Researcher: The target is a bacterial DUF6794 domain-containing protein: MVDWNYPRTVDQAVERLISDLSLKDRVYVANLAREDLYLIHISLRSHIGQELGLWSGNKDLIESCRVMSGSPELRADQCPAVILEALWKKLRETHTLREVENKGFRQCGQ

The starting nanobody, numbered sequentially along its chain, is: QVQLQESGGGLVQAGGSLRLSCAASGSTISDRFAGWYRQAPGKQREFVAISLLTLRLYAGSVKGRFTISRDNAKNTVYLQMNSLEPEDTAVYYCNVVIGRTLYWGQGTQVTVSA

This is the structural model for those sequences.
């Protein structure tokens, strides 16, 4: 596998991380309260930094984190928190039961 | 009151194997986060392996050679290290999440000679 094919955006990084998670893992993360997010930050920060190229000069991903956070001087070592918050928010949208807003269409079930 | 005790380190020849153990006392470990990290002299601590429920993630440098596992009945996390190389020489640390708290072990030295 060619390791130089790092994700270049936060959305791509989140998709990569989700693809590595089982349903049980996704549900666990989705059910974390915001005050408990530090648990995944301290557990996954090193993996994200090392394996998504943040420590190795993945400038595109770092820039995507800066745009998403609104922090143009965000350092590489701060990017995992941005990515993990985005992961958490995404999983809460996709792995919790949601009431369908009635706009005249049905939501596809999972 | 929770304590982690690492063991299984030592001196081994290149190509050899070791199994590190990280036994918890004072509370029961769960299927939540557990991990192994290492720090070589003069380097920053780096990620080696983590476990989250069914997920197993590895640093690229150890993938295929190292395996993280758990035995919840023994309240222990393991790191099986095969095909060891001199570059694997480091102090290895485990951590686990119990409840809402992250706990770290004291470290165990692994030395791989050429």
């Amino acid at each position: 596998m060619v390791d130089w094919n790092y994700p270049r955006t936060v959305d791509q990084a989140v998709e990569r991380l989700i693809s590595d998670l089982s349903l049980k893992d996704r549900v666990y993360v989705a059910n974390l309260a915001r005050e408990d997010l530090y648990l995944i930050h301290i557990s996954l920060r090193s993996h994200i930094g090392q394996e998504l190229g943040l420590w190795s000069g993945n400038k595109d991903l770092i820039e995507s984190c800066r745009v998403m956070s609104g922090s143009p001087e965000l350092r590489a070592d701060q990017c995992p928190a941005v990515i993990l918050e985005a992961l958490w928010k995404k999983l809460r949208e996709t792995h919790t039961l949601r009431e369908v807003e009635n706009k005249g269409f049905r939501q596809c079930g999972q | 009151q929770v304590q982690l005790q690492e063991s299984g380190g030592g001196l081994v020849q290149a190509g050899g194997s070791l199994r590190l153990s990280c036994a918890a006392s004072g509370s029961t470990i769960s299927d939540r986060f557990a991990g192994w990290y290492r720090q070589a002299p003069g380097k920053q601590r780096e990620f080696v392996a983590i476990s989250l429920l069914t997920l197993r993630l590895y640093a690229g440098s150890v993938k295929g050679r190292f395996t993280i596992s758990r035995d919840n009945a023994k309240n222990t996390v393991y790191l099986q290290m095969n095909s060891l190389e001199p570059e694997d020489t480091a102090v290895y640390y485990c951590n686990v999440v119990i409840g809402r708290t992250l706990y770290w072990g004291q470290g165990t030295q692994v030395t791989v000679s050429a």

Modeller: All structures and binding outcomes here are computed, and none is measured.

Researcher: What does Thr54Ser + Arg100Gly do to the nanobody?

Modeller: Predicted binding is weaker, so the starting design remains the parent. Thr54 in CDR2 only grazes the target's Ser22 and Asp25, while Arg100 in CDR3 forms a salt bridge with its Asp36. Glycine cannot supply that charge, but the new design has no reliable pose, and neither mutation can be singled out.

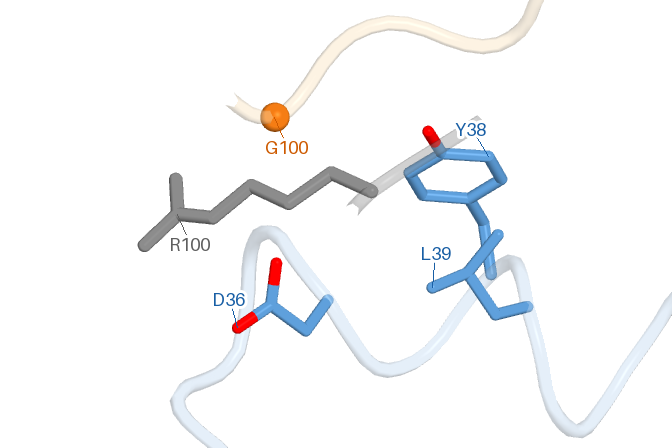
Arg100Gly near target Asp36, Tyr38 and Leu39, with the old side chain gray, the new orange and the target blue. In every panel, a dashed line is a polar contact in that particular model; the text follows the consensus of the predictions, so the two can differ.

Researcher: And Ala59Asn, in CDR2?

Modeller: It is predicted to be harmful and is dropped. Ala59 lies at the edge of the target's Gln50 and Glu51. The larger, polar asparagine may fit poorly there, though the pose is too uncertain to tell.

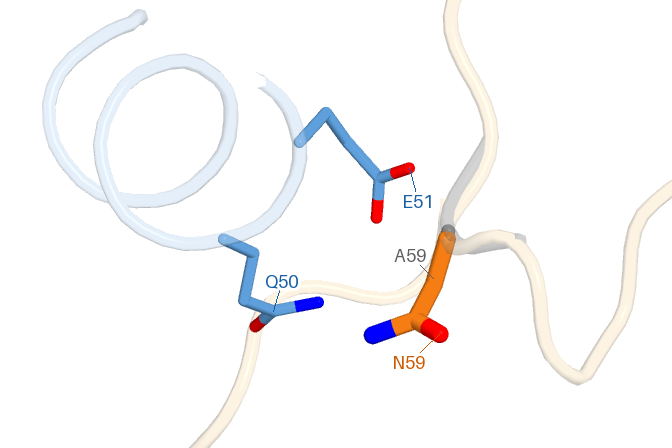
Ala59Asn beside target Gln50 and Glu51, laid onto the parent's pose.

Researcher: What about Leu53Arg + Leu55Met, both in CDR2?

Modeller: Predicted binding is much stronger, and this becomes the parent. Leu53 lies against the target's Lys24, Asp25 and Tyr28, whereas arginine keeps only Tyr28. Position 55 trades target Asp20 for packing against Asp25 and Leu44, retaining Leu21 and its backbone hydrogen bond to Asp25. The binder's Arg100 also swaps its salt bridge for a hydrogen bond to the target's Glu35 backbone. Flexible methionine may fit the leucines better, and arginine may suit the acidic surroundings, but their contributions are not separated.

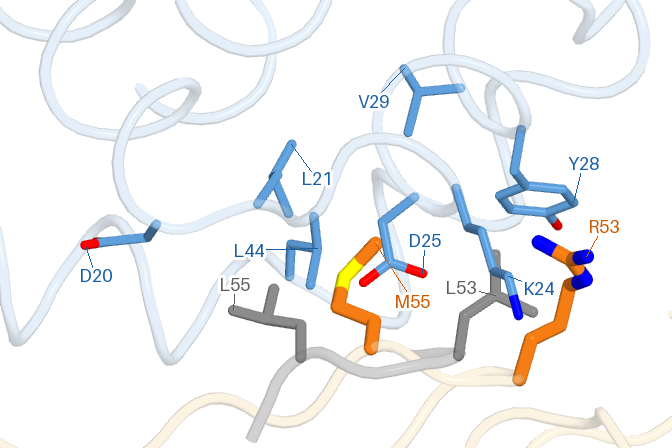
Leu53Arg + Leu55Met with target Leu21, Asp25, Tyr28 and Leu44.

Researcher: How does Arg53Ala + Arg100Lys fare?

Modeller: The pair is predicted to weaken binding, so both arginines stay. Ala53 still touches the target's Tyr28 but has neither length nor charge. Lys100 keeps the packing on target Tyr38 and loses the hydrogen bond to Glu35. Either change could be responsible.

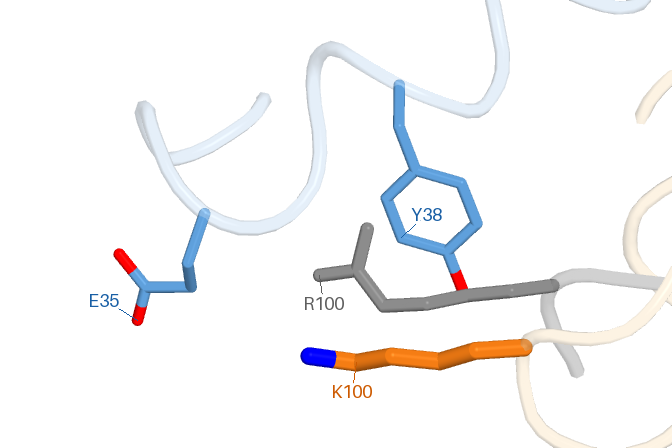
Arg100Lys beside target Glu35 and Tyr38.

Researcher: What happens with Leu52Phe?

Modeller: It is predicted to be helpful and joins the parent. Both side chains at this CDR2 position meet the target's Tyr28, and an aromatic ring plausibly offers it a broader face. The binder's Phe33 and Ile50 gain target Leu39 and Ser43, respectively. Meanwhile Phe47 loses its packing on target Gln50, Met55 loses Leu44, and Arg100 loses the Glu35 hydrogen bond.

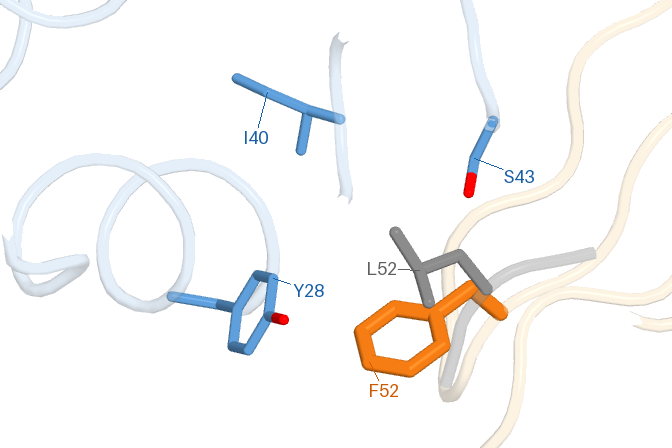
Leu52Phe with target Tyr28, Ile40 and Ser43.

Researcher: And Arg100Lys alone?

Modeller: This is predicted to be harmless, with no real gain, so the parent stands. Lysine lies along the target's Tyr38 and Ile42 as arginine does, although the binder's Phe33 slips off Leu39. Either long, positive side chain seems to serve. That points toward Arg53Ala as the earlier problem, though the parent has since changed.

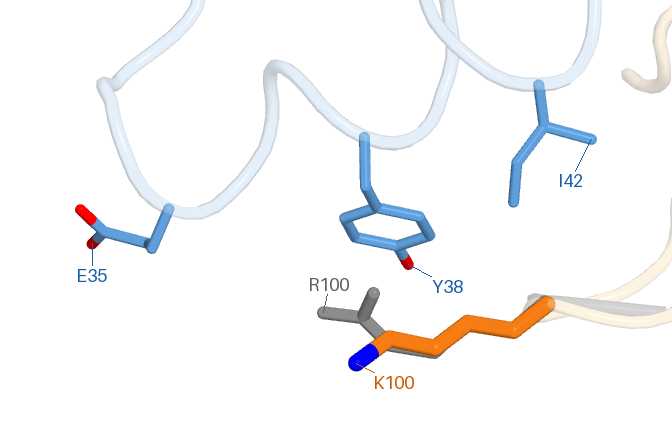
Arg100Lys with target Glu35, Tyr38 and Ile42.

Researcher: What does Val97Leu + Leu102Glu do in CDR3?

Modeller: It is predicted to strengthen binding, and both mutations carry forward. Valine touches the target's Ile42 and Ser43, while the longer leucine reaches Leu39 and Ile42, a more hydrophobic pairing. Glu102 rests against Ile42 just as leucine does. The new packing at 97 is a plausible cause, but glutamate may contribute too.

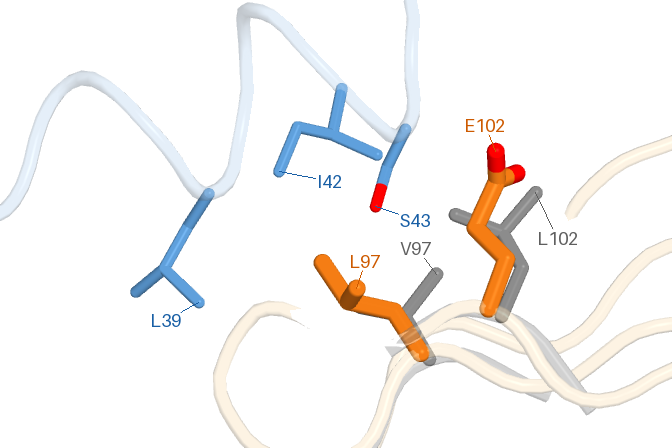
Val97Leu + Leu102Glu with target Leu39, Ile42 and Ser43.

Researcher: How about Met55Asn + Gly99Tyr?

Modeller: Predicted binding is much weaker, and the parent is unchanged. Asn55 keeps the backbone hydrogen bond to the target's Asp25 but loses Leu21, which probably prefers a nonpolar partner. In CDR3, Gly99 skims target Tyr38 and Leu39, whereas tyrosine finds no stable contact. Replacing glycine could also strain the loop.

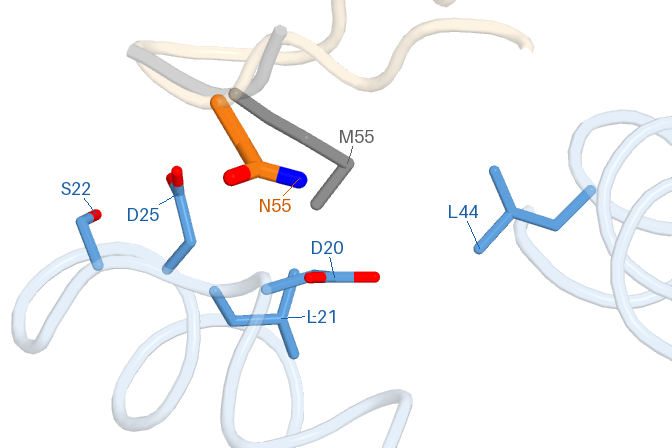
Met55Asn with target Leu21, Asp25 and Leu44.

Researcher: And Thr54Tyr + Met55Lys?

Modeller: Together they are predicted to be very harmful and are discarded. Thr54 hydrogen-bonds to the target's Asp25; tyrosine instead lies against Lys24 and Asp25 and bonds through its backbone. Lys55 keeps its own backbone bond but no longer packs against Leu21 or Asp25. Both designs with a polar residue at 55 lose Leu21, which suggests a hydrophobic requirement, though each has a second mutation.

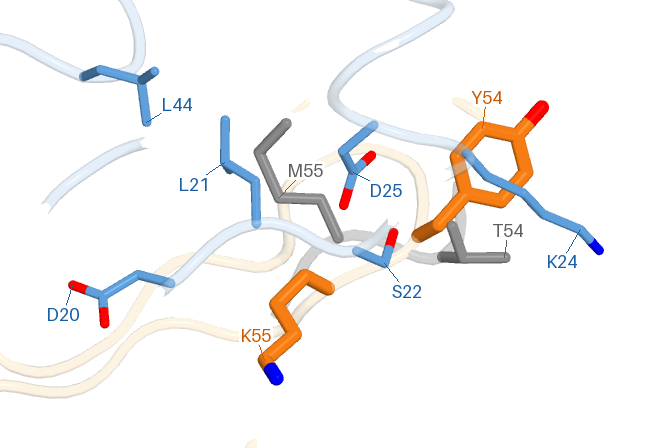
Thr54Tyr + Met55Lys with target Leu21, Lys24 and Asp25.

Researcher: What about Phe33Asp, in CDR1?

Modeller: It is predicted to weaken binding greatly, so Phe33 stays. The ring covers the target's Leu39 and Ser43. Aspartate hydrogen-bonds to Ser43 but gives up Leu39, and the binder's Ile50 and Leu97 lose target Leu44 and Leu39, respectively. A hydrogen bond apparently cannot repay the cost of putting a charge in this hydrophobic cluster.

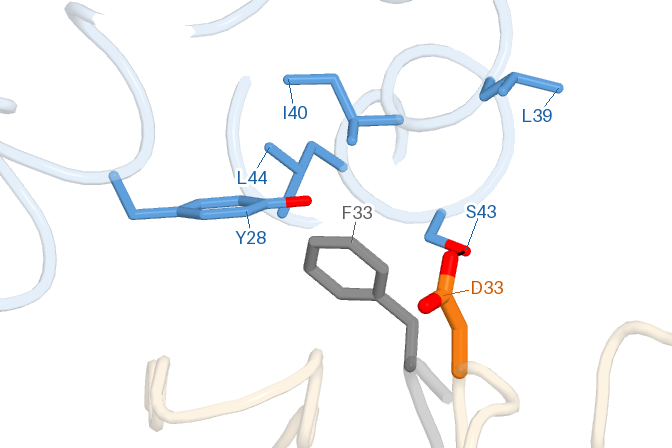
Phe33Asp with target Leu39, Ile40, Ser43 and Leu44.

Researcher: How does Arg53Lys compare?

Modeller: Predicted binding is about the same, and the parent keeps arginine. Lysine makes no lasting target contact, whereas arginine lies against the target's Tyr28. That packing therefore seems dispensable, and the shared positive charge may matter more.

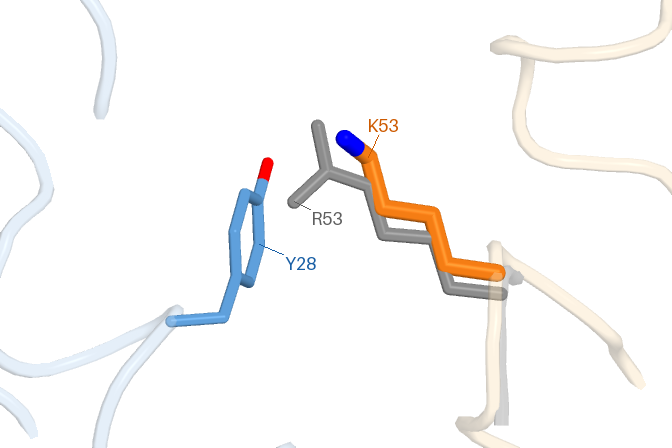
Arg53Lys near target Tyr28.

Researcher: And Arg53His?

Modeller: That mutation is predicted to be harmful and is not kept. Histidine still meets the target's Tyr28, so contacts alone do not explain it. It is shorter and mostly uncharged, which fits a preference for positive charge near target Asp25, although no salt bridge appears there.

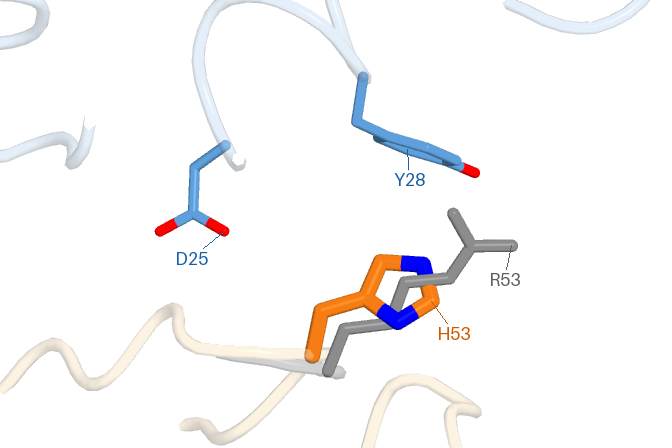
Arg53His beside target Asp25 and Tyr28.

Researcher: What does Arg53Val + Ala59Lys give?

Modeller: Much weaker predicted binding, so the parent holds. Val53 touches the target's Asp25 and Tyr28 but has no charge. Lys59, like alanine, only brushes Gln50 and Glu51. Other contacts shift, with the binder's Gly60 losing its backbone hydrogen bond to target Glu51 and Leu97 losing Leu39. Lost charge at 53 and added bulk at 59 could both contribute.

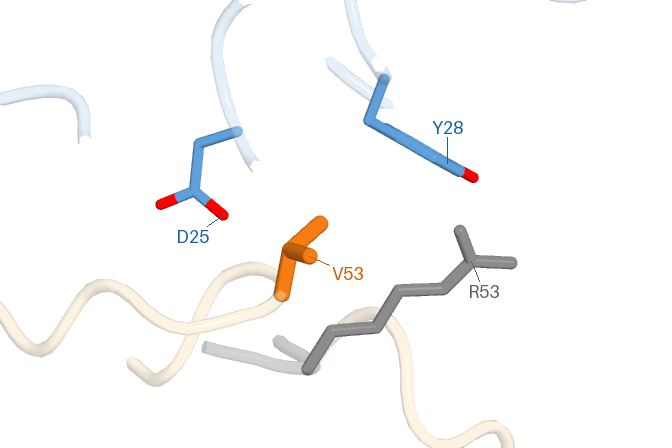
Arg53Val beside target Asp25 and Tyr28.

Researcher: How about Leu57Tyr + Glu102Phe?

Modeller: This design is predicted to weaken binding sharply and is set aside. Leu57 in CDR2 rests on the target's His47, and tyrosine adds Leu44. Phe102 meets Ile42 as glutamate does. However, the binder's Tyr37 and Ile50 lose their packing on target Ser46 and Ser43, respectively, so the larger rings may disturb the fit along that helix.

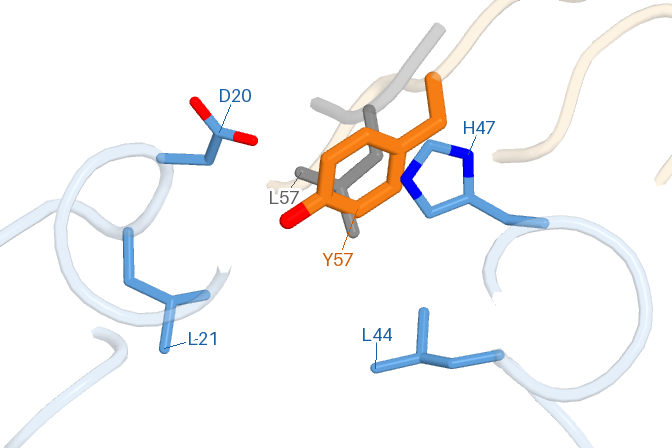
Leu57Tyr with target Leu21, Leu44 and His47.

Researcher: And Leu57Arg?

Modeller: It is predicted to be very harmful, and leucine stays. No dependable pose emerges to show what replaces the packing on the target's His47. With target Leu21 and Leu44 nearby, the site may be too hydrophobic and confined for arginine.

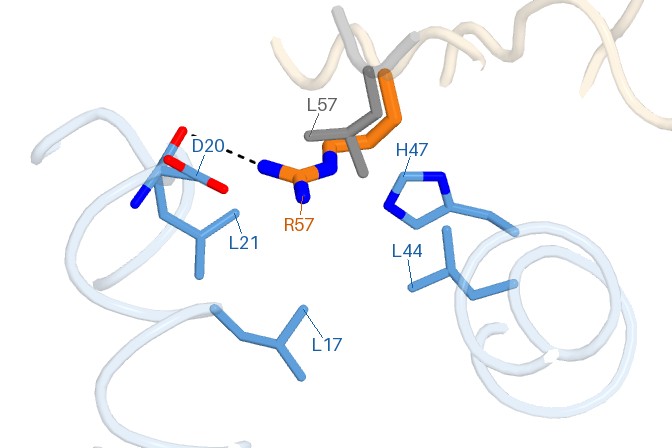
Leu57Arg with target Leu21, Leu44 and His47.

Researcher: What happens with Leu57Tyr + Leu97Val?

Modeller: Predicted binding is weaker, so neither is adopted. Tyr57 reaches beyond the target's His47 to Asp20, Leu21 and Leu44 and hydrogen-bonds to the Leu17 backbone. The binder's Glu102 also gains a salt bridge to target Arg45. Val97, though, trades Leu39 for Ser43. That loss or a poorly fitting tyrosine may outweigh the added contacts.

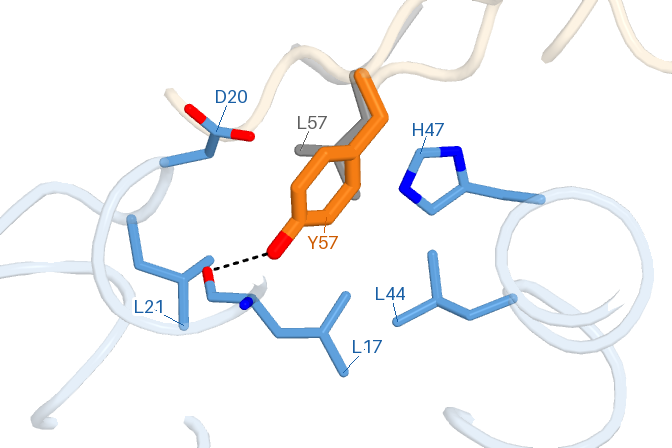
Leu57Tyr with target Leu17, Asp20, Leu21, Leu44 and His47.

Researcher: What about Tyr58Gln + Leu97Met?

Modeller: The pair is predicted to weaken binding substantially and is left out. Tyr58 in CDR2 lightly touches the target's His47 and Glu51, and glutamine retains only the first. Met97 meets Leu39 and Ile42 just as leucine does. These small contact changes do not explain so large an effect.

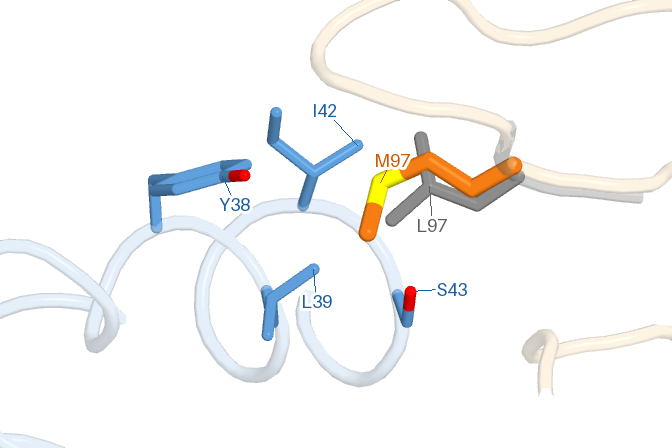
Leu97Met with target Tyr38, Leu39, Ile42 and Ser43.

Researcher: And Arg100Tyr?

Modeller: It is predicted to be harmful, so arginine remains. Tyrosine also lies against the target's Tyr38, and the binder's Glu102 gains a salt bridge to Arg45. Since lysine is tolerated at 100, the missing positive charge near target Glu35 and Asp36 is a plausible cause.

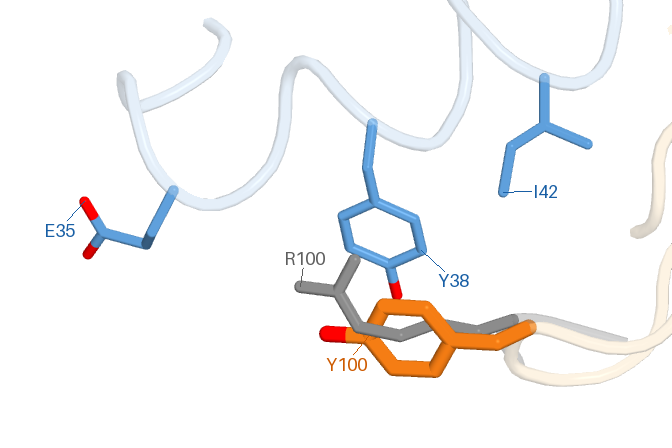
Arg100Tyr with target Glu35, Tyr38 and Ile42.

Researcher: Which design is best overall?

Modeller: The one carrying Leu52Phe + Leu53Arg + Leu55Met + Val97Leu + Leu102Glu. It has a confidently modelled interface and much stronger predicted binding than the start: QVQLQESGGGLVQAGGSLRLSCAASGSTISDRFAGWYRQAPGKQREFVAISFRTMRLYAGSVKGRFTISRDNAKNTVYLQMNSLEPEDTAVYYCNVLIGRTEYWGQGTQVTVSA

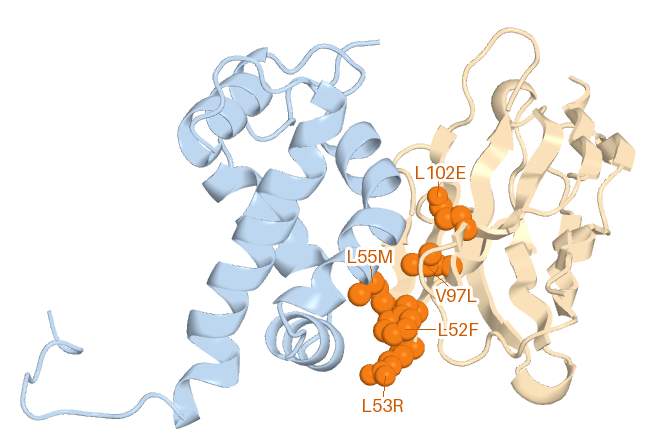
The final complex, with the target pale blue, the binder pale orange and the mutated side chains as orange spheres.

Researcher: What does this target want from a binder?

Modeller: The predictions favor hydrophobic cover along the target's helical surface from Leu39 to His47, supplied by the binder's Phe33, Ile50, Leu57 and Leu97, with framework Tyr37 and Phe47 alongside. They also favor an aromatic ring at binder position 52 against target Tyr28, and methionine at 55 against Leu21. The binder's Thr54 and Met55 backbone hydrogen-bond to target Asp25, while the backbones of Phe47 and Gly60 bond to Gln50 and Glu51.

At binder positions 53 and 100, they favor arginine or lysine, even without a persistent salt bridge. They argue against aspartate at 33 and arginine at 57 and, less cleanly, against polar residues at 55, tyrosine at 57 and enlarging Ala59. Extra hydrogen bonds or salt bridges do not appear to make up for losing hydrophobic fit or well-placed positive charge.